The target was head decoration protein, with the sequence: MSLKPKKVQFENEQPEFLRDAKNLEWTVGNITLDSSKLTEGQVIKGGTAVFKNTESDLFELVQTSTPESMTAPVLTGHAVKIEDVQVNEQVSALRKASVYEELLTGVTNNFKKATQGRITFDV

The starting binder was a nanobody, numbered sequentially along its chain: QLQLQESGPGLVKPSETLSLTCTVSGGSVSDPYYLWGWIRQPPGKGLEWIGHINYSGRTKYNPSLENRVTISVDTSKNQFSLKLSSVTAADTAVYYCARSYSPGDLADHRGQGTLVTVSS

In silico complex, binder last:
Amino acid sequence: MSLKPKKVQFENEQPEFLRDAKNLEWTVGNITLDSSKLTEGQVIKGGTAVFKNTESDLFELVQTSTPESMTAPVLTGHAVKIEDVQVNEQVSALRKASVYEELLTGVTNNFKKATQGRITFDV
Amino acid sequence: QLQLQESGPGLVKPSETLSLTCTVSGGSVSDPYYLWGWIRQPPGKGLEWIGHINYSGRTKYNPSLENRVTISVDTSKNQFSLKLSSVTAADTAVYYCARSYSPGDLADHRGQGTLVTVSS
């Protein structure tokens, strides 16, 4: 008998930064964060801007210097704690969504341009 | 409202240790979502990330400086600090304490900055 999942949706299961539940597009499967570029014990919020490093195929946090040409810009879907920088963490991600920009982390003008309108940033 | 304030000597002699403290108000150095760190800007040059510390005391440093840098956090005083040893004139810069969410990046909040001059 499988556990009846707590559809209770842990307080972090629903992305609070979503403006609505329509026109969402999640990535196929989880993305993998490059934990080696993060700090042990750090918590990465849901709604954090990330991009894919094409040499490693791992996702990294968007930084001020990250160019508009960044590959696969997406938003993380839920919070994840970096328990061990030698172990890459997986997290759900949104490719397309309508979002409240003020609830996001790490969104730069270059990130917005790189998404090419897939993500609508509301005030 | 989050405020970061640098304090420490503005003049340091060559070969000595540069020591700065950042006092945080309107936020907490114990917050697990953020990194507390230091960046600097030498005269006429761009910003350079020095390093950061998180709530649990884990650090990352700029590889070019890591053998001279120590960053520490005092959660009871809501402060974090920088020590940079064996300074030379090349370490003259405006030093900023900073909050960030990404290692190696520019801060989402910075203090006003303090000029530290390395001179005999």

All structures and outcomes described here were computed, and none was measured.

## Mutant 1: S56L

The swap S56L, in CDR2, gave a better predicted binder than the starting design. Ser56 had only grazed Glu40 of the target, and leucine lightly brushed both Glu40 and Gly41. In CDR1, the binder's Tyr34 also gained a hydrogen bond to target Lys45. The larger, nonpolar side chain may have covered the edge of the site more fully, although such faint contacts explain little. This mutant became the parent, the design on which further swaps were made.

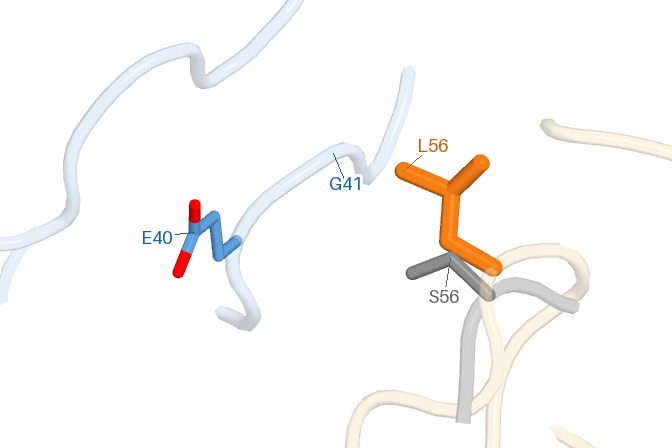
S56L beside target Glu40 and Gly41, with the old side chain in gray, the new one in orange and target residues in blue. These views use one predicted model apiece and draw its polar contacts as dashes; the description keeps to bonds found in a majority of the models.

## Mutant 2: Y33E + N54T

With Y33E + N54T, the nanobody was expected to be a much weaker binder than the parent. Tyr33 in CDR1 had rested against target Val43 and Lys45, while Asn54 in CDR2 had hydrogen-bonded to the backbone of target Glu40. The mutant could not be placed reliably on the target. A charge beside valine may have been unfavorable, or threonine too short to reach the backbone, but the two effects could not be separated.

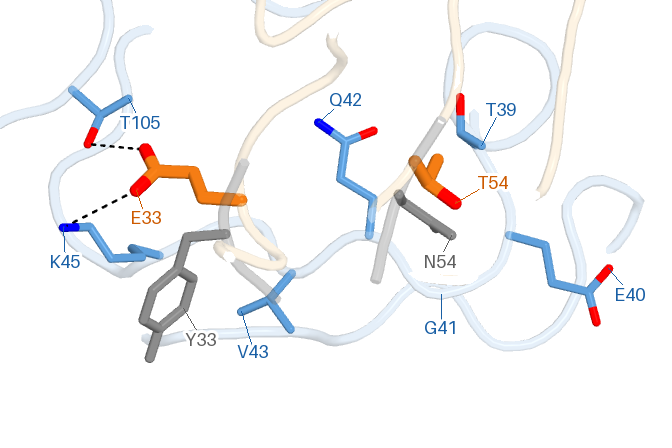
Y33E + N54T, shown with target Glu40, Val43 and Lys45.

## Mutant 3: Y101R + P103G

The CDR3 pair Y101R + P103G produced a far poorer predicted binder. In the parent, Tyr101 lay against target Thr105 and Pro103 against target Leu38, and their backbones bonded to target Gln42 and Gln63, respectively. No dependable model of the new complex emerged. Exchanging rigid proline for glycine could have loosened the loop, and arginine could have brought a charge where none was accommodated.

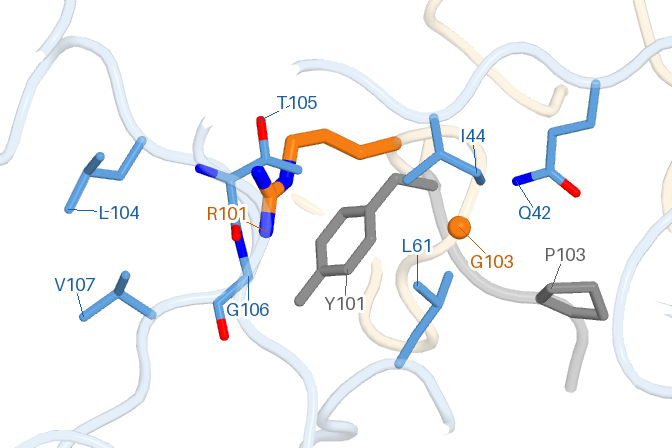
Y101R + P103G laid onto the parent's pose, near target Gln42, Leu61 and Thr105.

## Mutant 4: R58L + D105P

A much weaker binder was also expected from R58L + D105P. Arg58 in CDR2 had formed a salt bridge with target Glu40, and Asp105 in CDR3 had touched target Gln63 and Thr64, hydrogen-bonding to the side chain and backbone of the latter. The mutant's position was uncertain, but neither leucine nor proline has a side chain capable of those polar interactions.

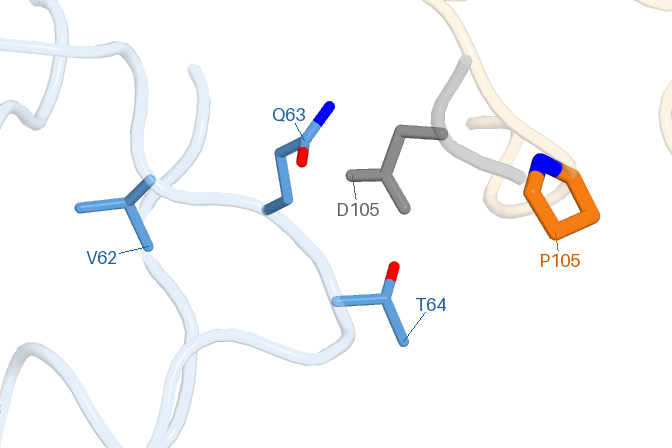
D105P superimposed on the parent's pose, beside target Val62, Gln63 and Thr64.

## Mutant 5: Y55H + R58K

Y55H + R58K left predicted binding about the same, and the parent was retained. In CDR2, His55 still lay against target Gly41 but lacked the tyrosine's hydrogen bond to its backbone. Lys58 likewise stayed in contact with target Glu40 without the salt bridge. These two polar interactions therefore seemed dispensable, at least while similar side chains preserved the packing.

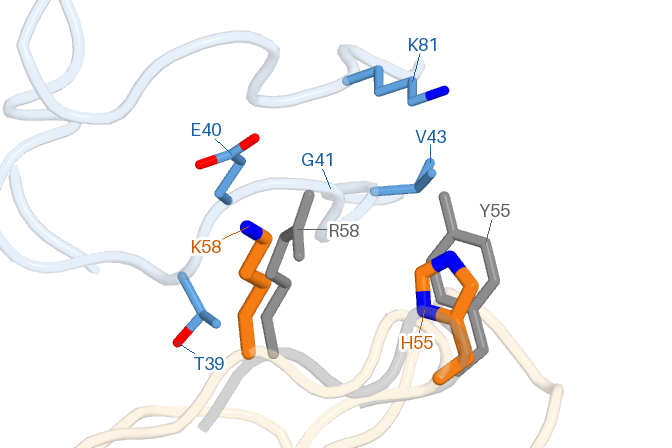
Y55H + R58K, with target Thr39, Glu40 and Gly41.

## Mutant 6: D105K + L106R

The mutant carrying D105K + L106R was a far poorer predicted binder. It gave up the aspartate that bonded to target Thr64, together with a neighboring CDR3 leucine that scarcely reached the same residue. No trustworthy arrangement of the complex was found. Two long, positively charged side chains may have fitted poorly where a short hydrogen-bond acceptor had served.

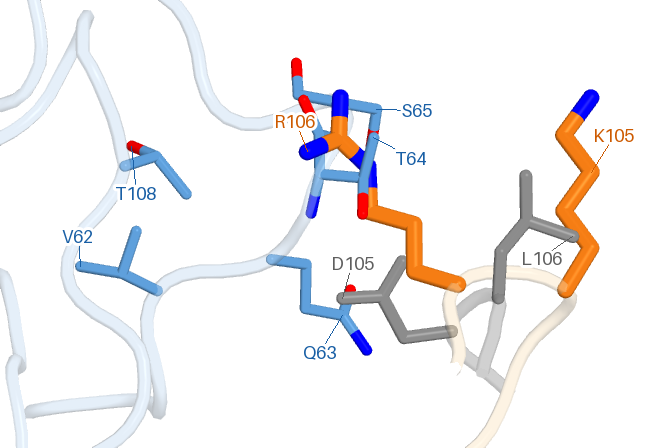
D105K + L106R laid onto the parent's pose, near target Gln63, Thr64 and Ser65.

## Mutant 7: L35Y + Y55H

Combining L35Y + Y55H was expected to make a much weaker binder. Leu35 in CDR1 had sat against target Gln42, and Tyr55 against target Gly41, but their replacements could not be located with confidence. Because Y55H had been tolerated alongside R58K, suspicion fell mainly on Tyr35, whose ring may have been too bulky for the space beside Gln42.

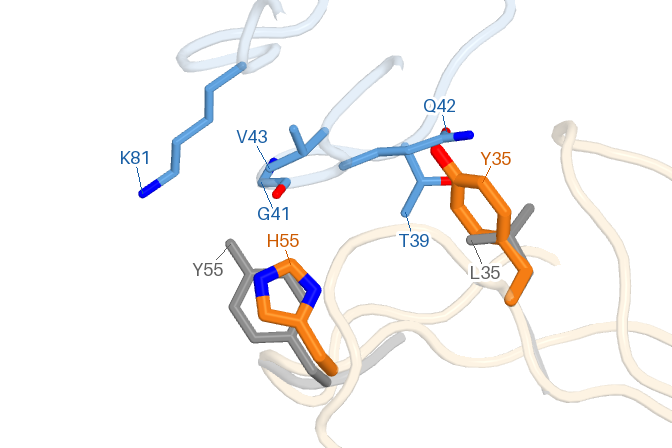
L35Y + Y55H overlaid on the parent's pose, with target Gly41, Gln42 and Val43.

## Mutant 8: L56A + D105N

L56A + D105N yielded a far poorer predicted binder, whose placement on the target was unresolved. Alanine trimmed away the leucine that had helped near target Glu40 and Gly41. Asparagine kept the shape of the binder's Asp105 but removed its charge and turned one acceptor into a donor, possibly disturbing the bonds to target Thr64. Either swap could have been responsible.

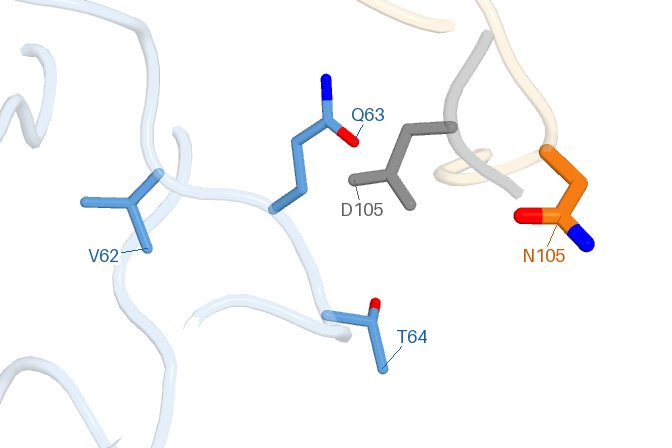
D105N beside target Val62, Gln63 and Thr64.

## Mutant 9: Y101H

On its own, Y101H was expected to give a much weaker binder. Histidine kept the backbone hydrogen bond to target Gln42 but left target Thr105, instead meeting Leu61 and Gln63 and bonding to the backbone of Val62. Elsewhere in the binder, Tyr33 shifted from target Val43 to Gln42, Ile44 and Thr48, Tyr34 lost its bond to target Lys45, and Ser102 left target Leu61. The smaller, more polar ring appeared to rearrange the interface, and the new contacts evidently did not repay those lost.

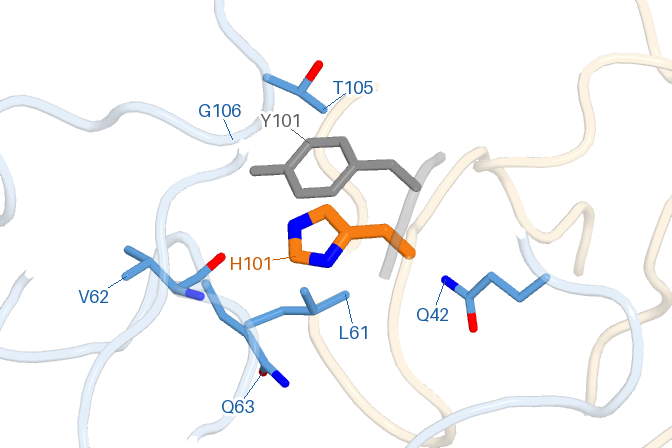
Y101H among target Gln42, Leu61, Val62, Gln63 and Thr105.

## Mutant 10: Y101P

Y101P, too, made a far poorer predicted binder, this time without a credible bound structure. Tyr101 had used its backbone to bond to target Gln42 and its side chain to cover target Thr105. Proline lacks an amide hydrogen and restricts the backbone, so it may have been incompatible with the loop shape supporting both contacts.

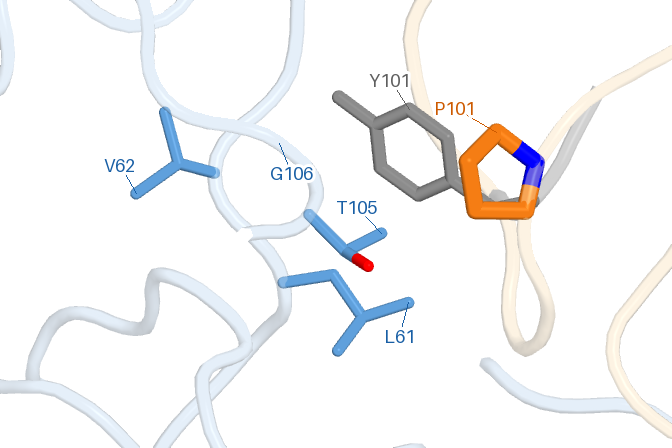
Y101P laid onto the parent's pose, near target Leu61, Thr105 and Gly106.

## Mutant 11: Y33T + Y101L

Y33T + Y101L resulted in a better predicted binder, and both swaps were carried forward. Leu101 preserved the tyrosine's contacts with target Gln42 and Thr105, suggesting that a nonpolar side chain sufficed without an aromatic ring. Thr33 gave up target Val43, stayed against Lys45 and bonded through its backbone to Gln42.

The binder's Leu35 and Ser102 gained packing against target Thr39 and Gln63, respectively. In exchange, Tyr34 and His52 lost their hydrogen bonds to target Lys45 and Thr39, and Arg58 its packing against target Glu40. Neither swap could be credited alone for the net gain.

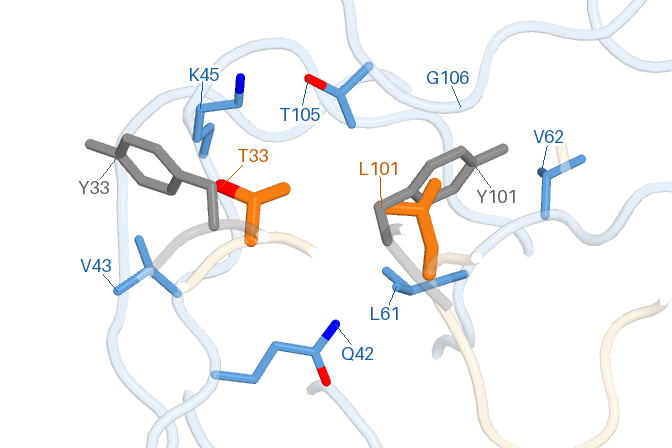
Y33T + Y101L, with target Gln42, Val43, Lys45 and Thr105.

## Mutant 12: P103R

Relative to the new parent, P103R was expected to be a much weaker binder. Pro103 now lay against target Lys37 and Thr39, whereas the arginine mutant had no well-defined position. Its long, positive side chain may have been crowded there, or repelled by the target's lysine.

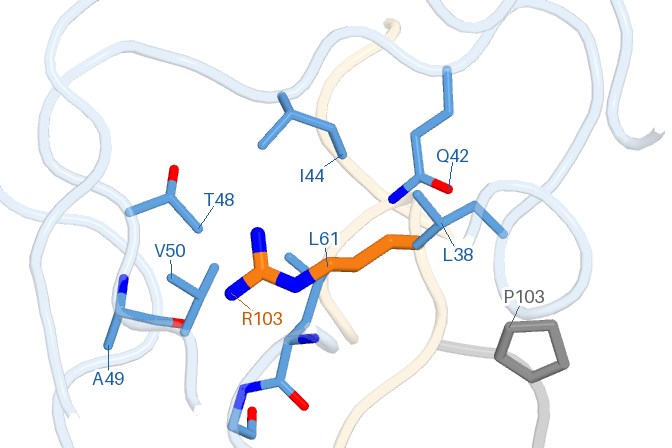
P103R superimposed on the parent's pose, near target Leu38, Gln42, Ile44 and Leu61.

## Mutant 13: P103A

P103A gave a poorer predicted binder, though by a smaller margin than arginine. Alanine formed a backbone-to-backbone hydrogen bond with target Lys37 but lost the proline's packing. Along CDR3, Ser102 no longer pressed against target Gln63 and Asp105 lost its hydrogen bonds to target Thr64, which bonded to the backbone of the binder's Ala107 instead. A methyl group was perhaps too small to keep the loop seated.

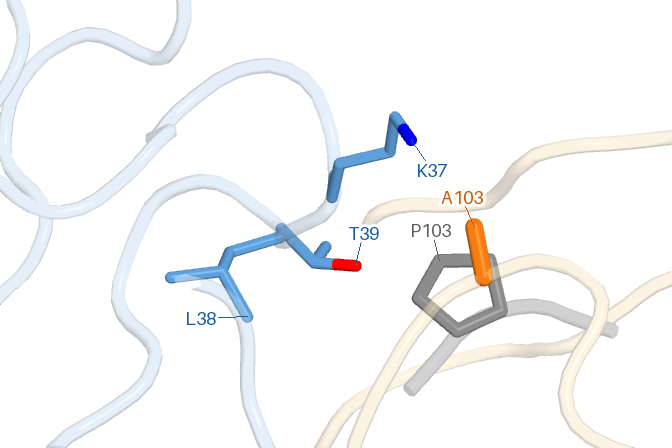
P103A beside target Lys37, Leu38 and Thr39.

## Mutant 14: Y34W + A107G

A stronger binder was expected from Y34W + A107G, which became the parent. Tyr34 had only skimmed target Lys45 and Thr105, whereas the larger tryptophan settled against Thr105. The binder's Arg58 also recovered its packing against target Glu40. In CDR3, Gly107 remained as marginal to target Thr64 as alanine had been. The contacts pointed to the broad indole ring as the likelier cause, although added flexibility from glycine could not be excluded.

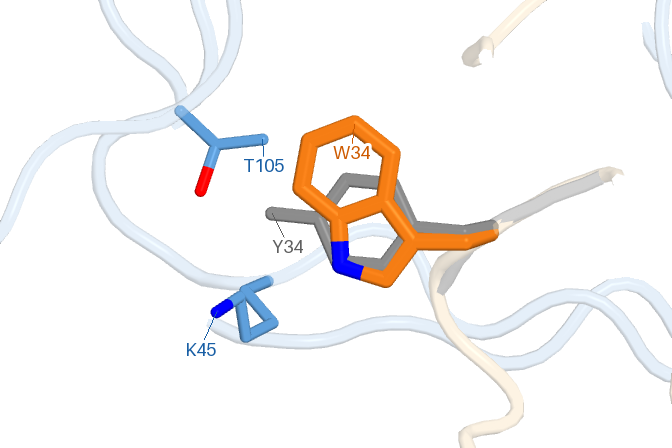
Y34W with target Lys45 and Thr105.

## Mutant 15: P103Q

The single swap P103Q produced a better predicted binder and was kept. Glutamine retained the proline's packing against target Lys37, while its backbone bonded to the backbone of Lys37 and to target Gln63. The binder's Leu101 also reached target Leu61, and Ser102 exchanged packing for a hydrogen bond with Gln63. Leu35 lost contact with target Thr39, and Asp105 its bond to the backbone of target Thr64.

Alanine had made the same kind of bond to Lys37 and fared worse, so that bond was unlikely to be the whole explanation. Glutamine plausibly combined it with enough side chain to pack, while avoiding the charge of arginine.

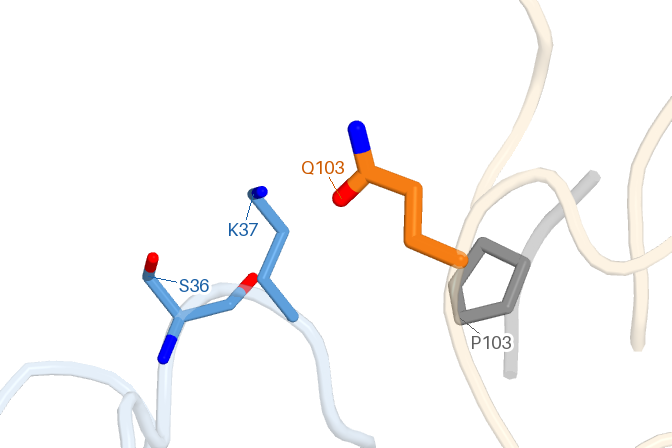
P103Q beside target Ser36 and Lys37.

## Mutant 16: W34Y + N54R

W34Y + N54R was expected to be a much weaker binder than the parent, and its complex could not be modelled convincingly. The reversion removed the tryptophan from target Thr105, while arginine replaced an asparagine that touched target Thr39 and bonded to the backbone of Glu40. Since earlier parents had carried Tyr34, the long, charged Arg54 was the more probable source of disruption.

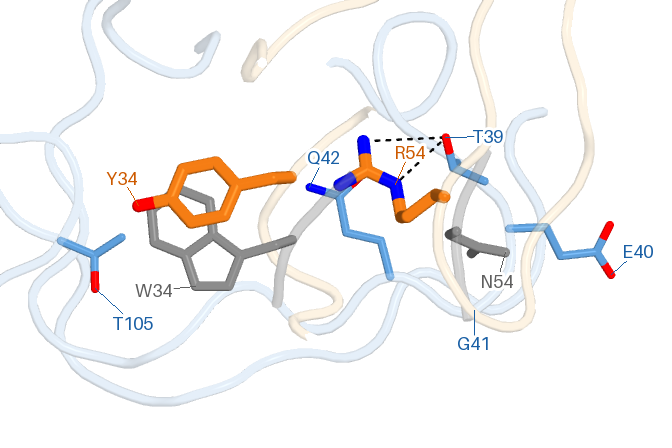
W34Y + N54R, shown with target Thr39, Glu40 and Thr105.

## Mutant 17: H52L + R58Y

H52L + R58Y gave a comparable predicted binder, so the parent stayed. In CDR2, leucine lost the histidine's hydrogen bond to target Thr39, and tyrosine lay against target Glu40 without a salt bridge. The binder's Thr33 also lost its bond to target Gln42. However, Thr39 gained a hydrogen bond from the binder's Asn54 and packing from Leu35, which may have compensated.

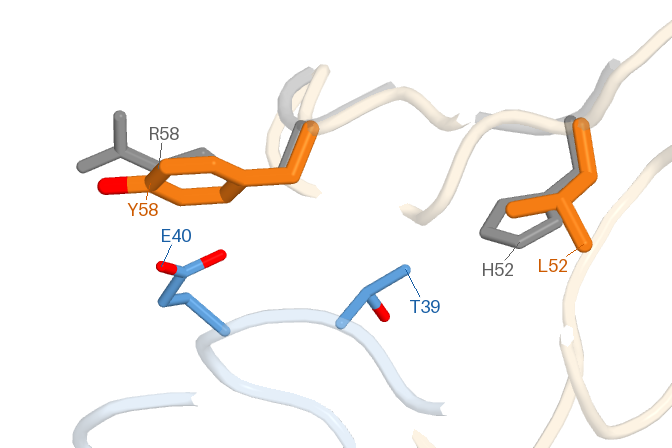
H52L + R58Y beside target Thr39 and Glu40.

## The resulting design and the target's preferences

The best design overall was mutant 15, a far better predicted binder than the starting nanobody. It carried Y33T + Y34W + S56L + Y101L + P103Q + A107G, giving the sequence: QLQLQESGPGLVKPSETLSLTCTVSGGSVSDPTWLWGWIRQPPGKGLEWIGHINYLGRTKYNPSLENRVTISVDTSKNQFSLKLSSVTAADTAVYYCARSLSQGDLGDHRGQGTLVTVSS

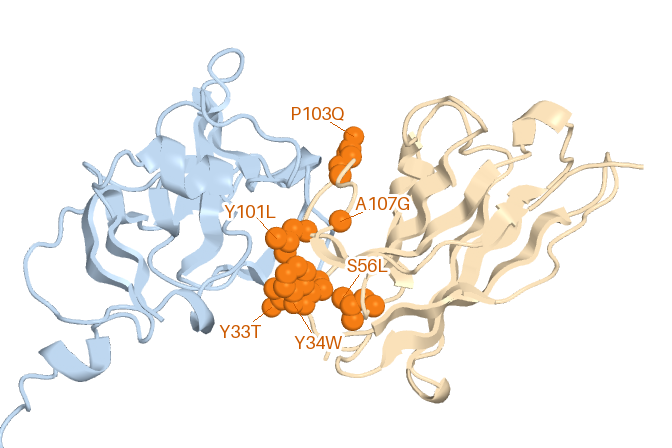
The whole final complex, with the target in pale blue, the binder in pale orange and side chains that differ from the start as orange spheres.

The confidently modelled interface followed the target from Ser36 to Lys45, often through backbone hydrogen bonds, and extended to Leu61, Gln63 and Thr105. The binder's Pro32 bonded to the backbone of target Val43, Lys60 to those of Ser36 and Leu38, and Ser102 to Gln63, although none of these binder positions was varied.

In CDR3, the predictions favored leucine at 101 against target Leu61 and Thr105, and a neutral glutamine at 103 that could both pack and bond through its backbone. They also favored leucine at 56 and, within paired swaps, threonine at 33, a broad tryptophan at 34 and glycine at 107. Positions 52, 55 and 58 were more permissive, apparently where packing survived or neighbors compensated.

The predictions argued directly against histidine or proline at 101, and against arginine or alanine at 103. Less certainly, because the evidence came from double mutants, they favored keeping an aliphatic leucine at 35, a compact, hydrogen-bonding asparagine at 54 and a short, acidic aspartate at 105.